The starting design is a nanobody that sits against the strands and nearby loops of a cichlid immunoglobulin V-set domain-containing protein, using all three CDR loops and some framework. Every structure here is computed, and every effect on binding comes from a calculation rather than an experiment.

Target: MVSYYTSFMLFFFFNVSKFTGVKTHCDGRQDGAQCYGALGGTVDIQLMDSTSEISRYQLLKNSLKILYAINNKVIFNTIAHRSHFSPSNGTFRINNLSITDRGKYTLQTFDSDGRSSGEWTLQLFFQGKCCVNK

Starting design: EVQLVESGGGLVQPGGSLTLSCAASGFLSSLFFVAWYRQAPGKKRELVAGVLSDGTIYYMDSVKGRFTISRDNAKNSVYLQMNSLRAEDTAVYYCAADRLYSTPGDDVYWGQGTLVTVSS

The two are predicted to dock like this:
């Protein structure tokens, strides 16, 4: 029997393999942004437009500083082994997403006088490997 | 609560040296980043040097090789050794500190400042 099952099994296997390499992009520049990622995948979160005029900035996960930068130099990144921040376009990439990456993130920026110049939050959610709609 | 108190500012001739001290009234070893900022009259406050809890050090380019920051957790103190001072180093110097955990909207802890004047 040439069956649709054989074709669907190959198609399903092919698509499952693609799903493990999922990369998502999120615009996190608006307060209350909702970002989505896949477990084991990669997310690019745009936190800001550019850091060229920002003296200091920090990203909090809940209340913990996970990214800290001064004068366009990243001083501290708790997940540097699987993440990267690009100051030129304000994008934070997290690879090999784990369930502990889920939650509320707060970006805080400061001017050269040490005054707050911006603050906004985003939420990182996870979608299942196969199904995001019910 | 952390309070920071600077000392060691004063008048010095060009080429001279000063040591600034910042005494913390809290638990210095719990502080994530401790730094010296400076503000010259009519200018914006700028980061001069800083040290992370893991010992990683930052210097602004104009002070590299002249200034040395150090952290003594046992004495709850941070120091800035300033050598080969120049007129452009004249400013109020502030000690500042961050915790690893903070609530959104929190600022850093700031000291009151200590004046350094470099002139003939």
């Amino acid at each position: 029997m040439v069956s649709y099952y054989t074709s669907f099994m190959l198609f399903f296997f092919f698509n499952v393999s693609k799903f493990t390499g999922v990369k998502t992009h999120c615009d996190g520049r608006q307060d209350g942004a909702q970002c989505y990622g896949a477990l084991g995948g990669t997310v690019d979160i745009q936190l800001m437009d550019s850091t060229s005029e920002i003296s200091r900035y920090q990203l909090l996960k809940n209340s913990l500083k996970i990214l800290y930068a001064i004068n366009n130099k990243v001083i501290f990144n708790t997940i540097a082994h699987r993440s990267h921040f690009s100051p030129s376009n304000g994008t934070f990439r997290i690879n090999n997403l784990s369930i502990t990456d889920r939650g509320k993130y707060t970006l805080q920026t400061f001017d050269s006088d040490g005054r707050s110049s911006g603050e906004w939050t985003l939420q990182l959610f996870f979608q299942g490997k196969c199904c995001v709609n019910k | 609560e952390v309070q920071l108190v600077e000392s060691g500012g004063g008048l010095v001739q060009p080429g001279g040296s000063l040591t600034l001290s910042c005494a913390a009234s809290g638990f210095l070893s719990s502080l994530f980043f401790v730094a010296w900022y400076r503000q010259a009259p009519g200018k914006k406050r700028e980061l001069v040097a800083g040290v992370l809890s893991d010992g990683t050090i930052y210097y602004m380019d104009s002070v590299k090789g002249r200034f040395t920051i150090s952290r003594d957790n046992a004495k709850n103190s941070v120091y800035l050794q300033m050598n080969s001072l120049r007129a452009e180093d004249t400013a109020v110097y502030y000690c500042a500190a961050d915790r690893l955990y903070s609530t959104p909207g929190d600022d850093v802890y700031w000291g009151q400042g200590t004046l350094v004047t470099v002139s003939s």

Numbering is sequential along each chain, not by an antibody scheme. CDR3 runs beside target residues S63 to K65 and reaches R56, while CDR1 and CDR2 cover the target's Y68, I70, I75 and F76. Below, edited residues are always the binder's, and the partners they touch are the target's.

What happens with F32->L, D98->G, R99->N and G105->S? F32 packs against K65, Y68 and F76, and D98 forms a salt bridge with R56 and a hydrogen bond with Y68. The backbones of R99 and G105 bond to K65 and E119, respectively.

Prediction: A large loss, with no reliable pose. Removing an aromatic ring and a paired charge could each contribute.

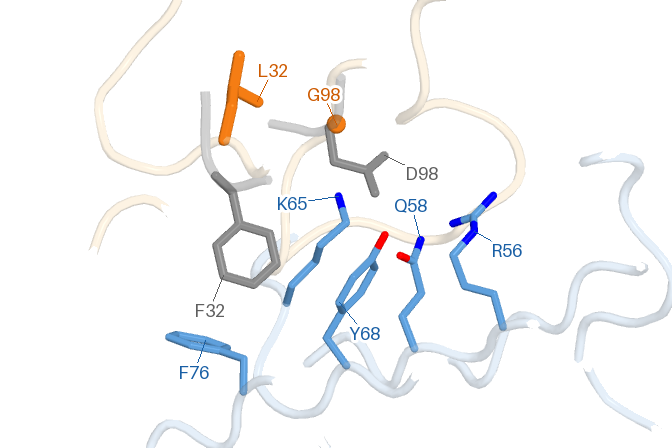
D98->G and F32->L laid onto the earlier pose, with old side chains gray, new ones orange, and target residues including R56, K65, Y68 and F76 blue. Each close-up shows one of several predicted models, with close polar atoms joined by dashes; some don't hold up in repeat predictions, and the text doesn't count them.

How about D98->E with R99->H? D98 pairs with R56, and R99 holds K65 through its backbone.

Prediction: This candidate ranks worse than the start, and its placement is uncertain. Glutamate keeps the charge, so its extra length may fit poorly, though the histidine could also be responsible.

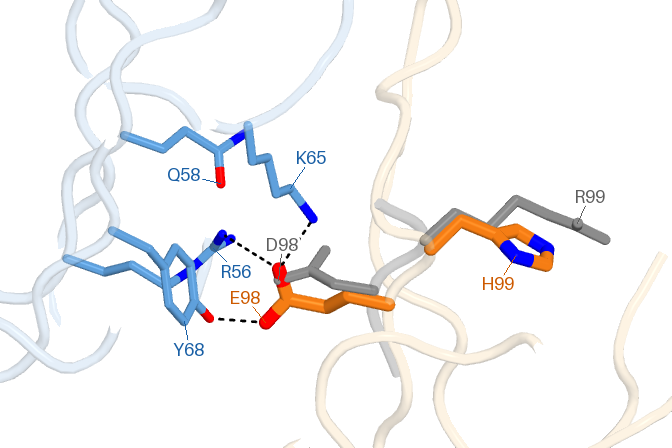
D98->E and R99->H near target R56, K65 and Y68.

What do L100->Y and D106->T do? L100 lies against L64 and F76 and pairs backbones with K65, while D106 only grazes Q108 and F110.

Prediction: The modelled interaction gets weaker, and no clear pose emerges. Tyrosine may be too bulky for the leucine's place.

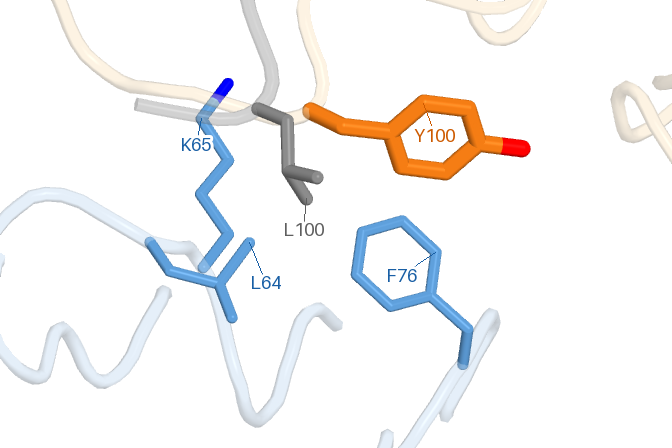
L100->Y beside target L64, K65 and F76.

What follows from Y58->R and D106->S? Y58, in CDR2, hydrogen-bonds to N71 and rests on I75, while D106 makes little contact.

Prediction: A gain, making this the best design so far. R58 stays against I75 and bonds to its backbone, and S106 has no steady partner. The pose shifts: binder Y37 meets target I70, binder S102 meets target L60, and binder D98 trades its salt bridge from target R56 to K65. Either edit could drive this.

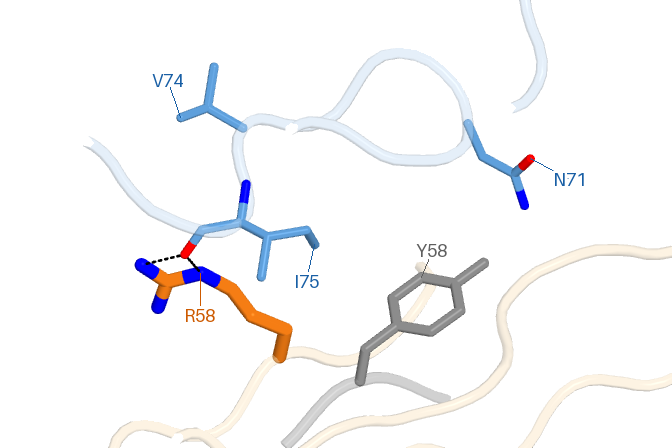
Y58->R near target N71, V74 and I75.

On that design, what about R58->K and Y101->D? R58 bonds to the I75 backbone, and Y101, in CDR3, covers L64.

Prediction: By the model, this candidate is far less likely to bind, and its pose is unresolved. Aspartate is probably a poor neighbour for leucine, and lysine may not reproduce arginine's bond.

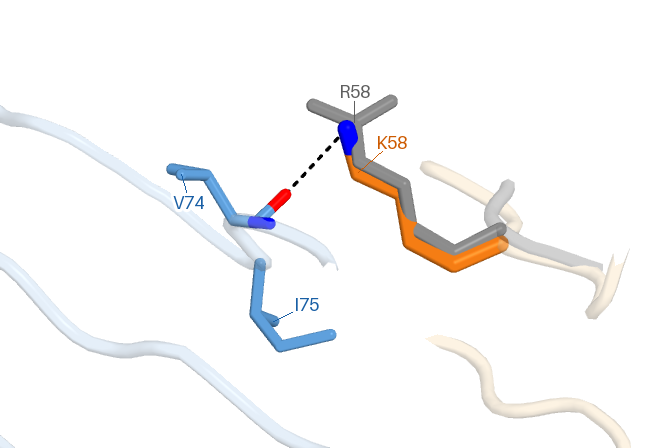
R58->K beside target V74 and I75.

And R58->L with D98->W? R58 holds I75, while D98 pairs with K65 and hydrogen-bonds to Y68.

Prediction: The pair is expected to be very damaging, and gives no dependable pose. Both edits replace charged groups with hydrophobic ones, plausibly leaving polar partners unsatisfied.

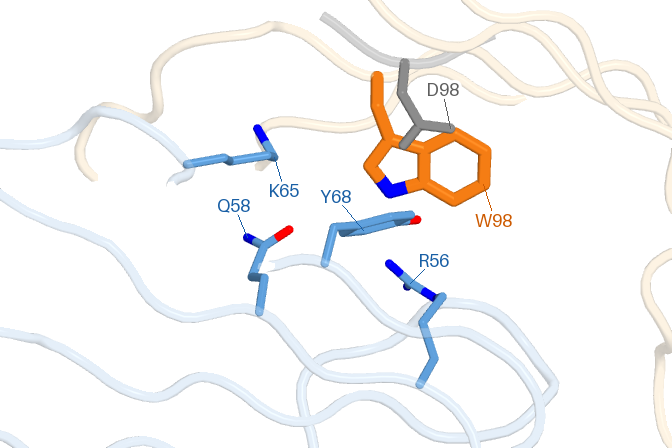
D98->W among target R56, K65 and Y68.

What if R58->Y accompanies V108->A? R58 contacts I75, and V108, in CDR3, just brushes R56 and Y68.

Prediction: This ranks better, and both edits are kept. Y58 lies against K73 and I75, and A108 skims R56. Binder D98 regains target R56, and binder F33 regains target Y68. The smaller alanine may let CDR3 settle. With tyrosine restored, only D106->S and V108->A separate this design from the start, so together they account for its predicted lead over it.

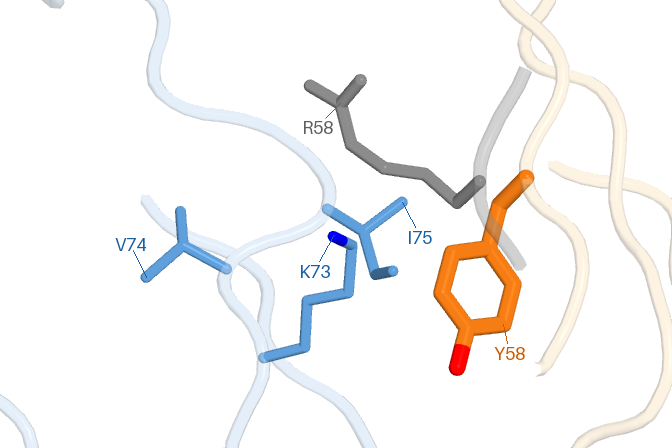
R58->Y near target K73, V74 and I75.

How do F33->Y, Y58->F, L100->N and S102->V fare? F33 touches Y68, I70 and I75, and Y58 touches K73 and I75. L100 rests on L64 and S102 on L60, and both pair with the target's backbone.

Prediction: The candidate ranks far worse and cannot be placed reliably. A polar asparagine beside target L64 is one possible cause among several.

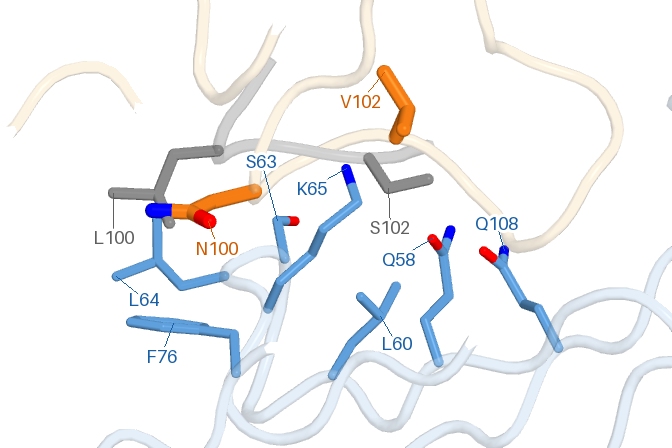
S102->V and L100->N laid onto the earlier pose, near target L60, S63, L64 and K65.

What comes of S102->N and D107->Y? S102 touches L60 and pairs backbones with S63, while D107 forms a salt bridge with R56 and contacts F110.

Prediction: The modelled interaction weakens. N102 keeps the backbone bond but leans on S63 instead of L60, and Y107 merely lies against R56. Losing the charge pair is a likely cost.

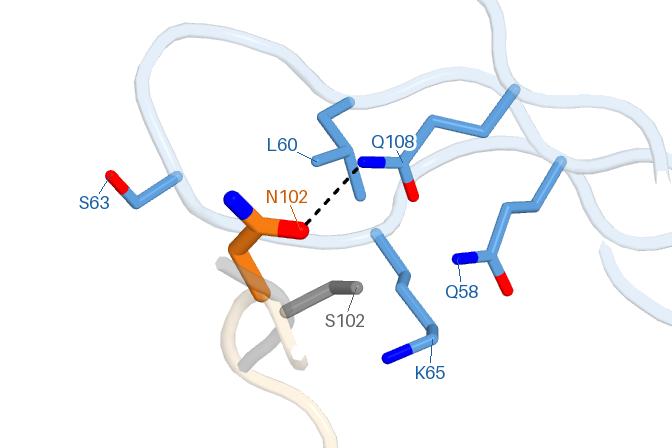
S102->N near target L60, S63 and K65.

What about L100->N with Y101->P? Both original side chains pack against L64.

Prediction: A large loss, without a trustworthy pose. The edits remove much of the hydrophobic cover for target L64, and proline may distort the neighbouring backbone pairing.

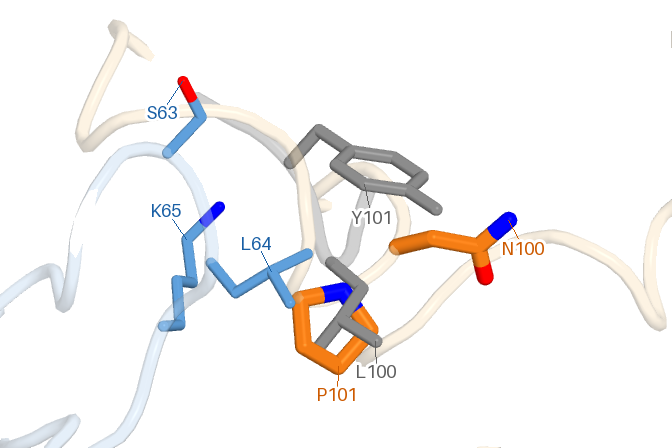
Y101->P and L100->N laid onto the earlier pose, beside target S63, L64 and K65.

What is the effect of F32->W and L52->Y? F32 sits against K65, Y68 and F76, and L52, in CDR2, against I75 and F76.

Prediction: Binding becomes far less likely, by the model, and the pose is uncertain. Two larger side chains may crowd target F76.

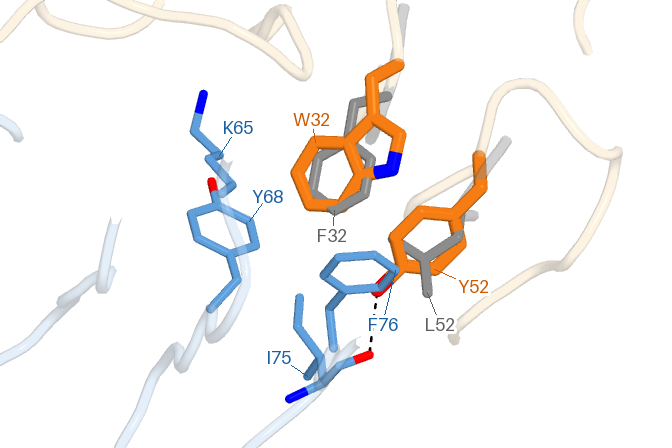
F32->W and L52->Y around target K65, Y68, I75 and F76.

What happens with F33->V, I57->A, P104->R and S106->G? F33, in CDR1, covers Y68, I70 and I75. P104 grazes Q108 and E119, and I57 and S106 lack steady partners.

Prediction: The set is computed to be advantageous and is carried forward. V33, R104 and G106 touch the target only lightly, and A57 has no stable contact. Framework residue Y37 leaves target I70 to hydrogen-bond with target R56 and lie against D113 and G114. The edited residues' own contacts do not explain the gain, which may come from this reseating.

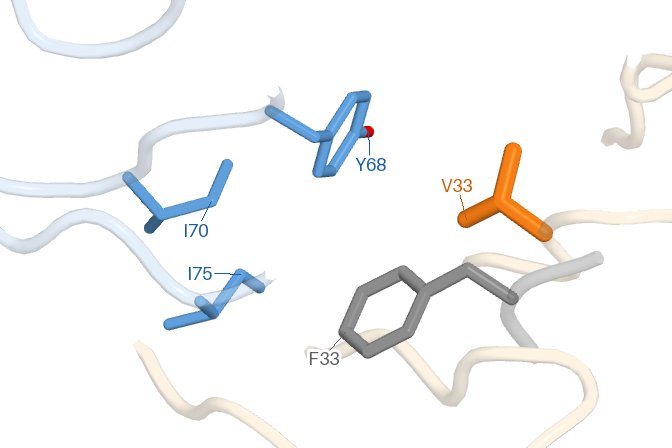
F33->V near target Y68, I70 and I75.

How do R99->S and L100->V compare with that? Both original residues bond to K65 through their backbones, and L100 also packs against L64 and F76.

Prediction: The modelled interaction gets much weaker. S99 keeps its bond, but V100 only skims S63, L64 and K65, and binder L47 loses its backbone pairing with target S112. The shorter, beta-branched valine seems the likelier cause.

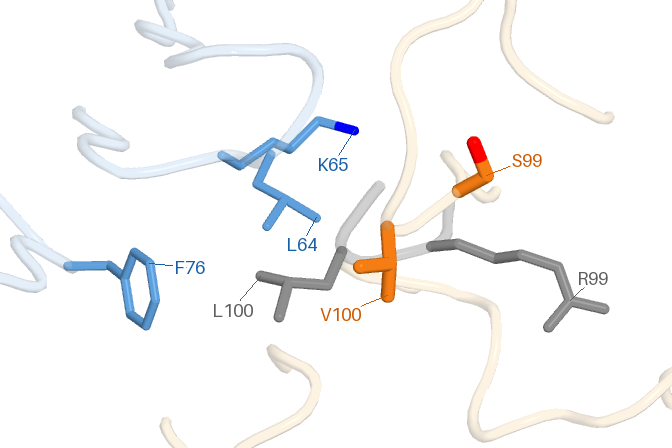
L100->V and R99->S beside target L64, K65 and F76.

And F32->T with L100->T? F32 and L100 share F76, with F32 also on Y68 and L100 on L64.

Prediction: This ranks far below the best design so far and has no settled pose. Threonine is probably too small and polar for this surface.

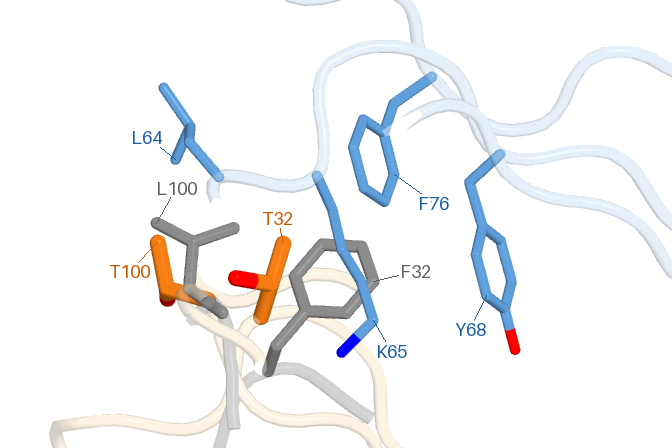
L100->T and F32->T near target L64, K65, Y68 and F76.

What do F32->R and Y58->N bring? F32 lies against K65, Y68 and F76, while Y58 now hydrogen-bonds to Y68 and covers I70 and I75.

Prediction: A large loss, with no convincing placement. Two aromatic rings disappear, and arginine may be repelled by target K65.

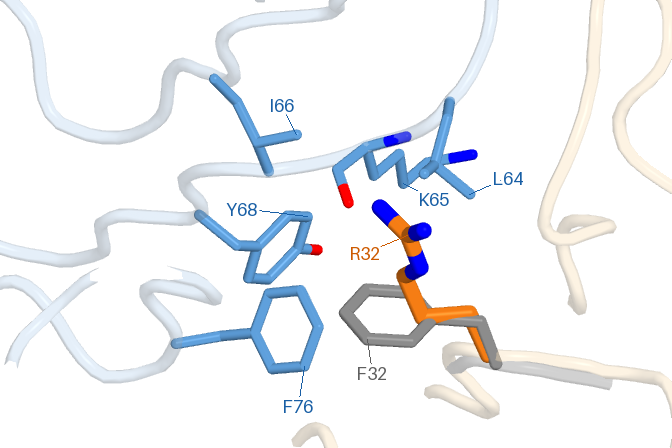
F32->R laid onto the earlier pose, near target K65, Y68 and F76.

The best design overall carries F33->V, I57->A, P104->R, D106->G and V108->A relative to the start, and ranks far better than it.

Final design: EVQLVESGGGLVQPGGSLTLSCAASGFLSSLFVVAWYRQAPGKKRELVAGVLSDGTAYYMDSVKGRFTISRDNAKNSVYLQMNSLRAEDTAVYYCAADRLYSTRGGDAYWGQGTLVTVSS

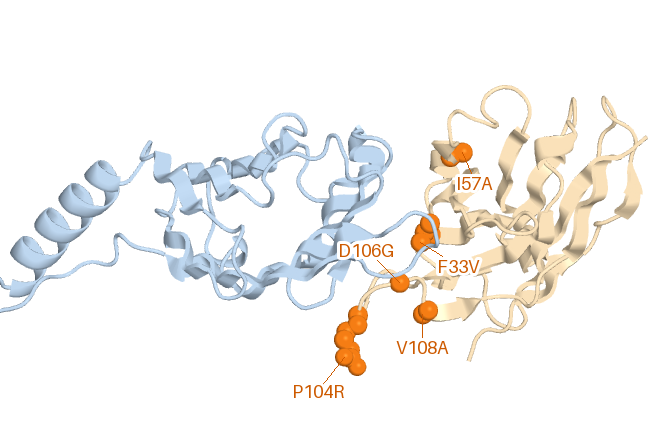
The final complex, with the target pale blue, the binder pale orange, and side chains that differ from the start as orange spheres.

What does this target want from a binder? The predictions favor well-fitted hydrophobic cover for its L64, Y68, I70, I75 and F76, supplied by aromatic rings at binder positions 32, 58 and 101 and leucines at 52 and 100. Arginine also appears workable at 58. They favor a CDR3 backbone paired with target S63 and K65, and aspartates at binder 98 and 107 facing target K65 and R56. Small side chains at binder 33, 57, 106 and 108 accompany the predicted gains.

Because edits always came in groups, these preferences are inferences. With that caution, the predictions argue against replacing binder F32 or L100, putting aspartate or proline at 101, removing either paired aspartate, or adding bulk around target F76.